The target is the maleylpyruvate isomerase N-terminal domain-containing protein from a Chloroflexia bacterium.

Target sequence: MNAMDVVRFGHLTLLGTLEPSAMDVIDRPGACGNWSVKDIVAHLGSYELVLIGILDEVSGDGSSTILDQYRDLGPEFNDAEVIKRRDQDFDGVLNELNRAHGTVLERLSTFTPERLGFGGTIPWYGDEYSLDDLLVYMYYGHKREHAAQIAVFREAGSAKR

Starting minibinder sequence: MALTKKEIEEIVEEENLDKLKKYVYFEDGKYKYYDTLGFIQEHDELDDALIDFYLDLRWELLR

All structures and binding effects described here come from computation rather than measurement.

## Design 1

Once Phe39Ile/Leu55Ile is made, the binder is predicted to grip the target more tightly than the starting design does. On the binder's third strand, Ile39 meets target Ala148, as Phe39 did. On its third helix, Ile55 keeps target Met1, Val6 and Tyr140 but trades Phe9 for Asp5. Binder Gln41 also gains a hydrogen bond to target Thr13. Isoleucine's branch near the backbone may fit these surfaces better, though neither substitution can be credited alone. Both carry forward into the template, the best design so far.

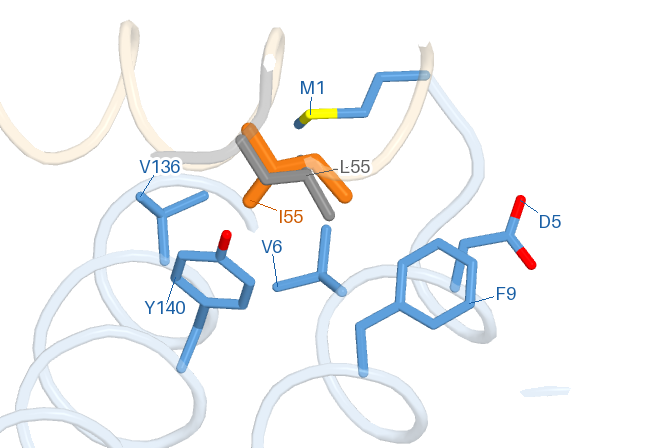
Leu55Ile, with the old side chain gray, the new one orange, and target residues including Met1, Asp5, Val6, Phe9 and Tyr140 blue. Throughout, dashed lines are the polar contacts of just the one model drawn; some don't hold up in repeat predictions, and the text doesn't count them.

## Design 2

Predicted binding after Ile55Phe/Arg63Leu is sharply reduced. The complex cannot be modelled reliably, so the new contacts are unknown. A phenyl ring may be too bulky for the space between target Val6 and Tyr140, while the binder's terminal Arg63 only grazed the target. The template stays.

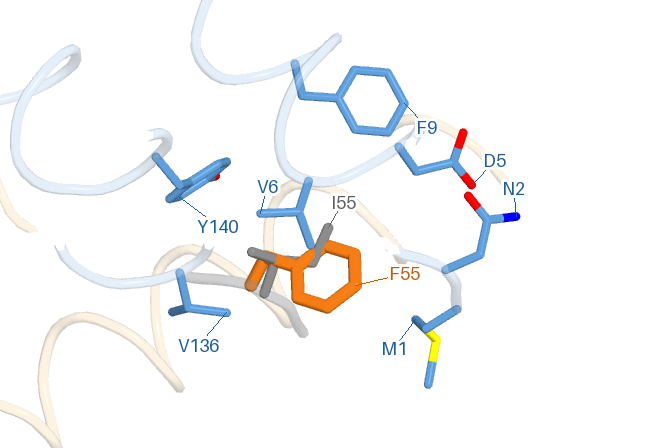
Ile55Phe beside target Met1, Asp5, Val6, Phe9 and Tyr140.

## Design 3

The binder receives Gln41Glu/Ile55Leu, and the computed outcome is a steep decline. Glu41 forms a salt bridge with target Arg144 but loses glutamine's hydrogen bond to target Thr13, and Leu55 gives up target Asp5. A new charge pair evidently does not guarantee a gain, perhaps because a carboxylate is costly to strip of water. Neither substitution is kept.

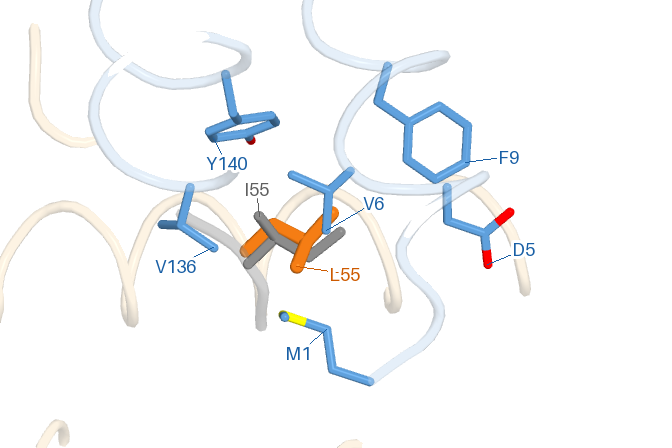
Ile55Leu beside target Met1, Asp5, Val6 and Tyr140.

## Design 4

With Asp35Glu/Arg58Leu, the binder is expected to hold the target far more loosely than the template does. Binder Arg58, on the third helix, lay against target Met1 and Val136 and formed a salt bridge with Asp133. The shorter, uncharged leucine loses the bridge and scarcely reaches the other two. Position 35 remains at the fringe of target Arg144 either way, so losing the arginine is the likelier cause.

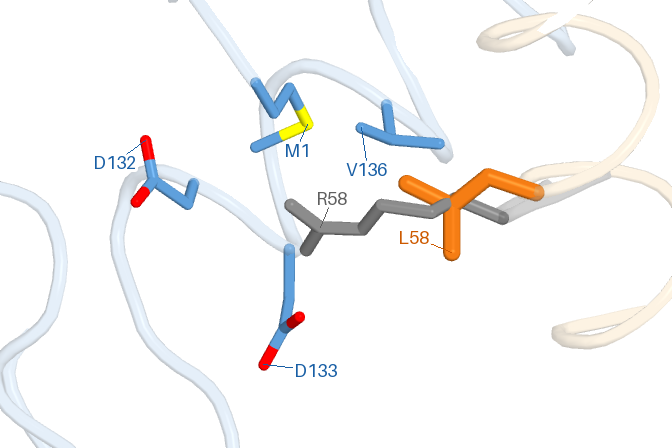
Arg58Leu with target Met1, Asp132, Asp133 and Val136.

## Design 5

Modelled binding after Tyr33Val/Asp48Gln is much weaker. No dependable placement of the binder emerges. Valine cannot make the hydrogen bond that binder Tyr33, on the second strand, made to target Arg144, and Gln48 alters a contact with target Phe9. Either could matter, and both are dropped.

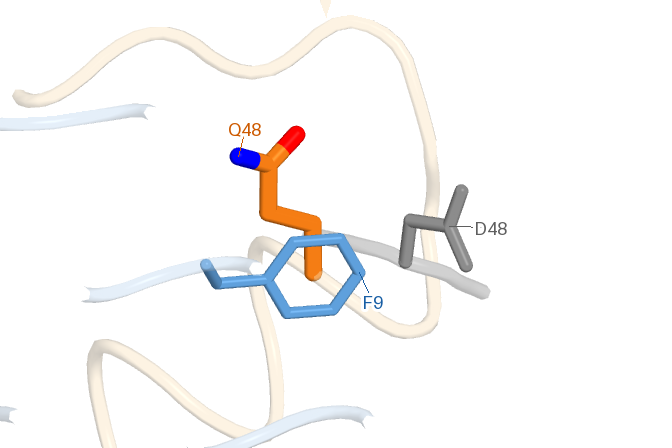
Asp48Gln next to target Phe9.

## Design 6

The next change is Ile51Thr/Tyr54Trp, and the predicted outcome is an improvement. Both positions lie on the third helix and keep their partners: Thr51 touches target Asp5 and Phe9, and Trp54 touches target Met1. Binder Ile55 shifts from target Met1 to Phe9, and binder Arg63 gains a salt bridge with target Glu145. The broader indole may cover the methionine better, and threonine may suit a partly polar spot. This pair becomes part of the template.

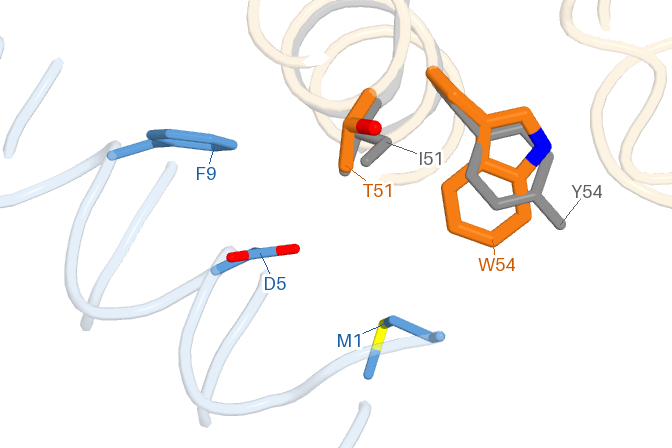
Ile51Thr and Tyr54Trp with target Met1, Asp5 and Phe9.

## Design 7

Once Asp48Leu/Asp56Arg is made, the predicted grip is far looser than the template's. Leu48 still meets target Phe9. Arg56, however, replaces a salt bridge to target Arg144 with a nearby like charge, and the backbone hydrogen bond to target Tyr140 disappears. Binder Tyr33 and Gln41 also lose hydrogen bonds, to target Arg144 and Thr13 respectively, suggesting a disturbed polar network. The template stands.

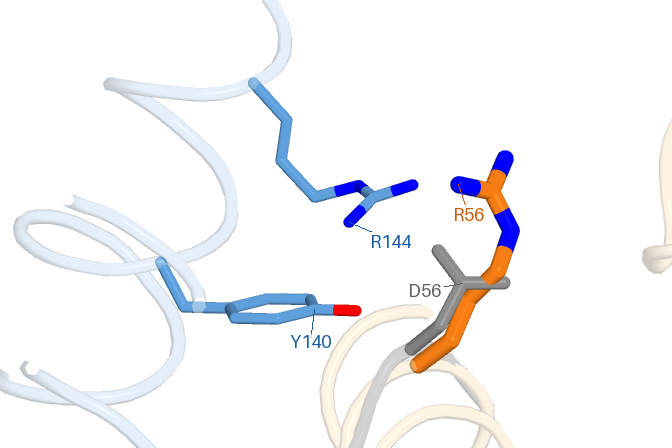
Asp56Arg near target Tyr140 and Arg144.

## Design 8

Computed binding after Gln41Ile/Asp56Arg is about unchanged. Ile41 gives up both of glutamine's hydrogen bonds but still rests against target Arg144. Arg56 again sits near that positive charge, this time retaining the backbone hydrogen bond to target Tyr140. Binder Asp35 gains a salt bridge to target Arg144, which may compensate for the one lost at position 56. The pair is not adopted.

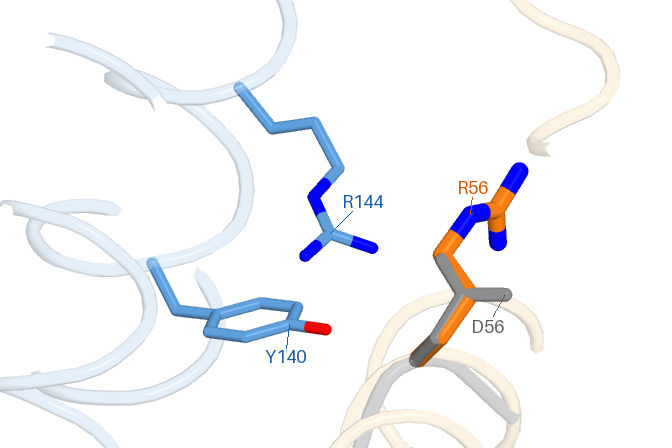
Asp56Arg alongside target Tyr140 and Arg144.

## Design 9

The binder takes Leu37His/Asp48Asn, and the modelled result is a large decline. Leu37, in a binder loop, lay against target Arg144 and Glu145, whereas histidine makes no lasting contact. Asn48 still meets target Phe9. Charged side chains have nonpolar stems, and leucine probably covers these better than a polar ring does.

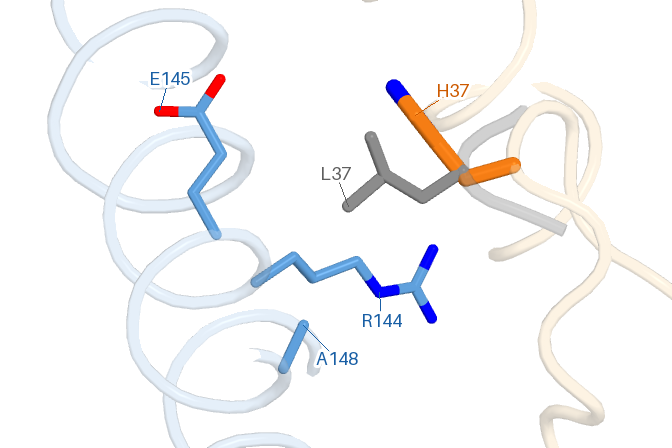
Leu37His with target Arg144, Glu145 and Ala148.

## Design 10

With Leu37Lys/Asp56Arg, the binder is predicted to hold on much more weakly than the template. Its position on the target is too uncertain for contacts to be read. Both substitutions put positive charge at sites that faced target Arg144, so repulsion is a plausible explanation.

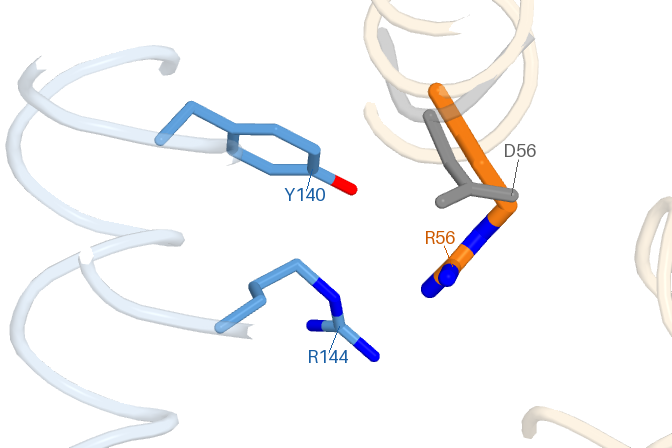
Asp56Arg with target Tyr140 and Arg144.

## Design 11

Expected binding after Asp48Leu/Trp54Met/Asp56Arg is greatly reduced. Binder Met54 does not maintain tryptophan's contact with target Met1, and the hydrogen bonds lost in design 7 are lost again. Since that design already fares badly without Trp54Met, the methionine's own cost is unclear. The template is still design 6.

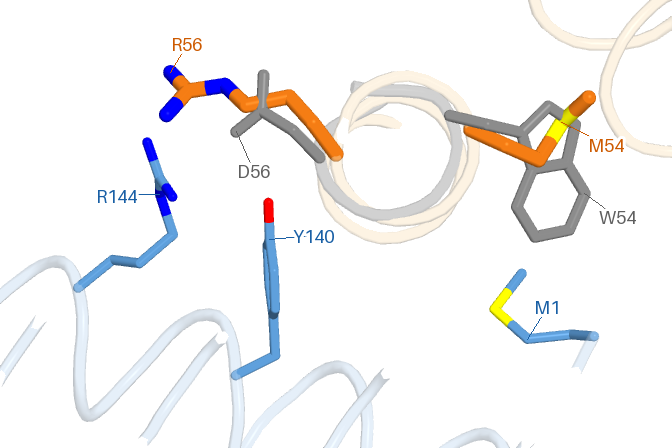
Asp56Arg and Trp54Met with target Met1, Tyr140 and Arg144.

## Design 12

The change is His43Tyr/Thr51Gly, and the computed outcome is a severe decline. No trustworthy complex results. Both binder residues bordered target Phe9: tyrosine may crowd it from the third strand, while glycine removes a side chain and tends to destabilize a helix.

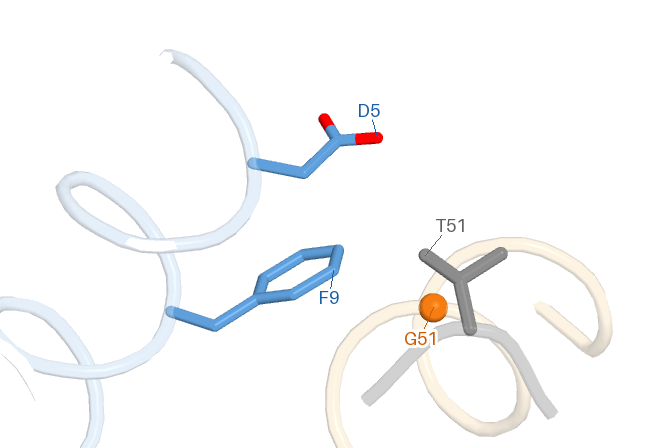
Thr51Gly laid onto the template's pose, near target Asp5 and Phe9.

## Design 13

Once Gln41Ile/Asp48Leu/Asp56Arg is made, the binder is predicted to grip more tightly than the template does. Ile41 rests on target Arg144, Leu48 on target Phe9, and Arg56 on target Tyr140 with its backbone hydrogen bond intact. Binder Tyr33 gains a hydrogen bond to target Tyr140, binder Asp52 now lies against that ring, and binder Asp35 bridges to target Arg144.

Adding Gln41Ile to design 7 thus turns a large predicted loss into a gain, perhaps because isoleucine needs no polar partners in the rearranged site. Adding Asp48Leu to design 8 also helps, plausibly because leucine suits an aromatic neighbor better than aspartate does. Arg56 remains near a like charge and may merely be tolerated. All three enter the template.

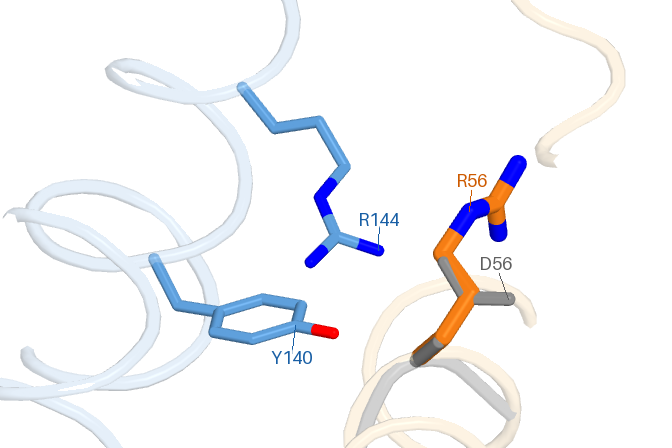
Asp56Arg beside target Tyr140 and Arg144.

## Design 14

Predicted binding after Leu37Phe/Arg56Phe falls sharply. Phe37 extends its contacts to target Ala148, and Phe56 touches target Tyr140 and Arg144 without the repulsion. Yet the hydrogen bonds to target Tyr140 from binder Tyr33 and the backbone at position 56 both vanish. The two rings may wedge the binder out of its earlier fit, and neither is kept.

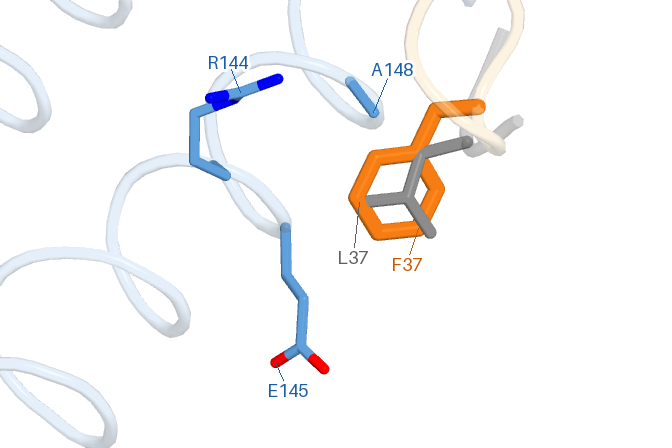
Leu37Phe with target Arg144, Glu145 and Ala148.

## Design 15

The binder receives Leu37Tyr/Leu48Gly, and the modelled outcome is a steep drop. Tyr37 leaves target Arg144 and Glu145 for Ala148, and Gly48 hardly reaches target Phe9. Binder Asp52 also loses its salt bridge to target Arg144. Each leucine probably fills a space that its replacement fits poorly.

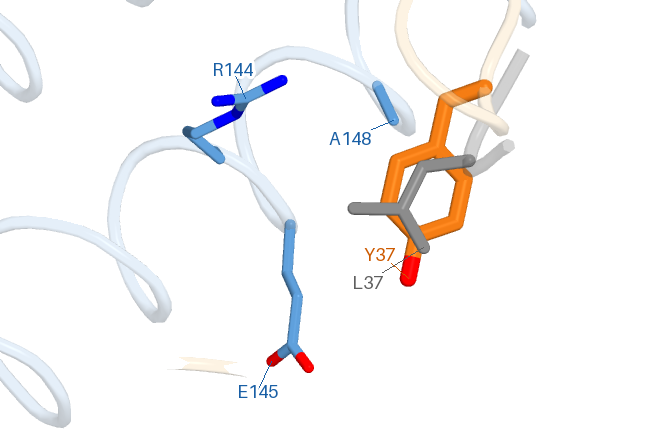
Leu37Tyr with target Arg144, Glu145 and Ala148.

## Design 16

With Asp52Glu/Arg56Glu, the expected grip is far looser than the template's. Both glutamates form salt bridges with target Arg144, but both positions lose their backbone hydrogen bonds to target Tyr140, and binder Tyr33 loses its bonds to both residues. The charges are complementary, so the trouble is probably geometric, with glutamate's reach displacing the network.

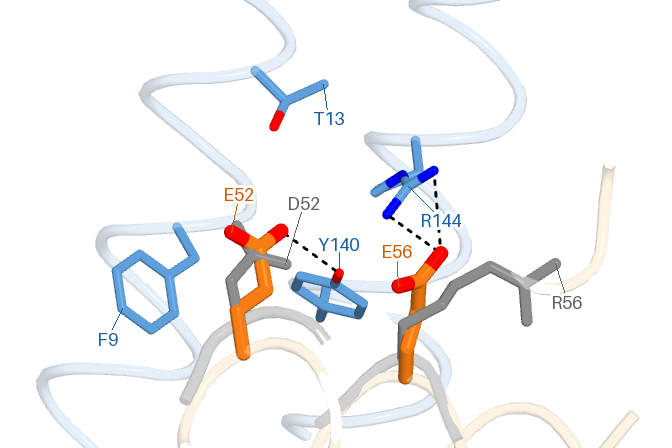
Asp52Glu and Arg56Glu with target Phe9, Thr13, Tyr140 and Arg144.

## Design 17

Computed binding after Glu15Tyr/Thr51Val/Arg58Gln is much reduced. The binder finds no well-defined position. Its loop residue Glu15 only brushed target Met1, and valine is about the size of threonine. Glutamine cannot form the salt bridge to target Asp133, which makes it a suspect, though not an isolated one.

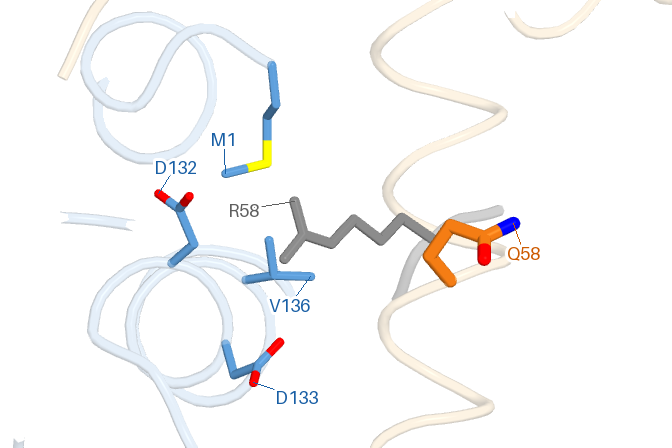
Arg58Gln laid onto the template's pose, with target Met1, Asp132, Asp133 and Val136.

## Design 18

The change is Thr51Ile/Arg58Asn, and the predicted result is a large decline. The modelled complex is again unreliable. Isoleucine at binder position 51 was accommodated in earlier templates, which points toward asparagine, a side chain lacking the charge and length that Arg58 offered target Asp133 and Val136.

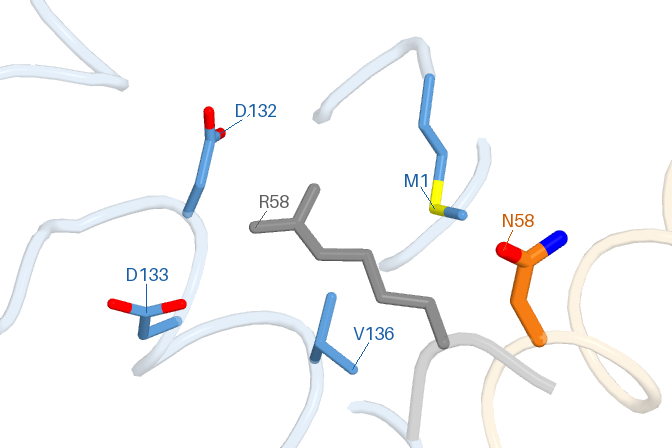
Arg58Asn with target Met1, Asp132, Asp133 and Val136.

## Design 19

Once His43Tyr/Ile55Leu/Trp59Tyr is made, the binder is predicted to grip far more loosely than the template does. There is no credible arrangement to inspect. Binder Trp59 spanned target Val136, Tyr140, Gly141 and Glu145, and a smaller ring may leave a gap. The other two substitutions each appeared in an earlier unfavorable design, so the blame cannot be assigned.

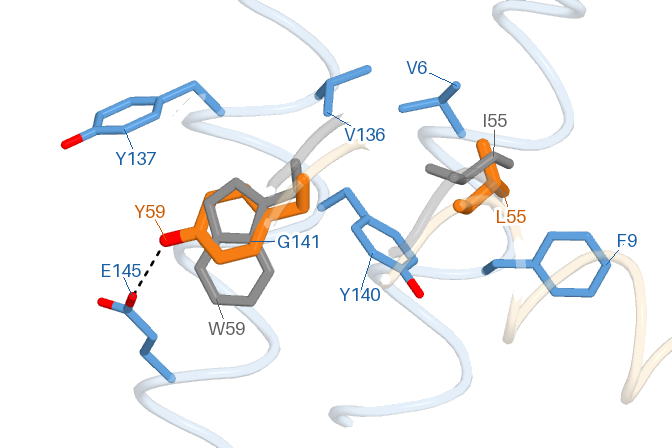
Trp59Tyr and Ile55Leu with target Val6, Phe9, Val136, Tyr137, Tyr140, Gly141 and Glu145.

## What the target wants

The best design overall is design 13, which carries Phe39Ile/Gln41Ile/Asp48Leu/Ile51Thr/Tyr54Trp/Leu55Ile/Asp56Arg. It is predicted to bind far better than the starting design, through a confidently modelled interface.

Final sequence: MALTKKEIEEIVEEENLDKLKKYVYFEDGKYKYYDTLGIIIEHDELDLALTDFWIRLRWELLR

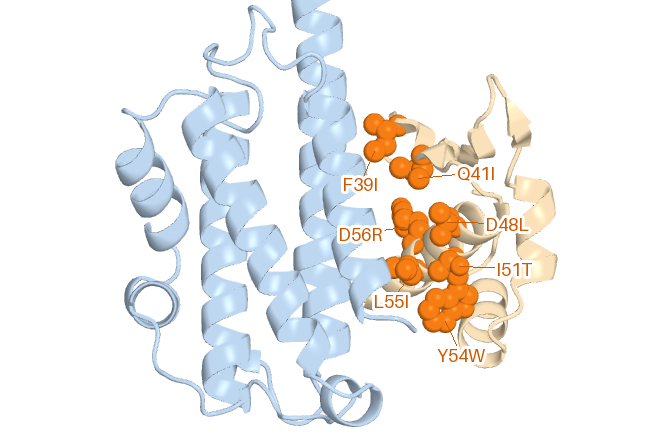
The final complex, with the target pale blue, the binder pale orange, and side chains that differ from the start as orange spheres.

The predictions favor a binder whose third helix covers the target's exposed nonpolar side chains. Binder Leu48, Thr51 and Ile55, helped by His43, surround target Phe9, and binder Trp54 covers target Met1. Binder Trp59 and Leu62 lie over the target helix running from Asp133 to Glu145. Aliphatic side chains at binder positions 37, 39 and 41 suit the stretch from target Arg144 to Ala148.

The predictions also favor precisely placed polar groups. Binder Arg58 supplies a long, positive partner for target Asp133, and every design replacing it fares far worse. Binder Tyr33 and Asp52 link target Tyr140 and Arg144, with binder Asp35 adding a second salt bridge to that arginine. Arg56 on the binder is part of a predicted gain only alongside both Ile41 and Leu48.

The modelled results argue against aromatic or positive residues at binder position 37, glycine at 48 or 51, tyrosine at 43, leucine or phenylalanine at 55, and glutamates added merely to pair with target Arg144. Because every substitution was made in combination, these warnings apply most firmly to the combinations tried.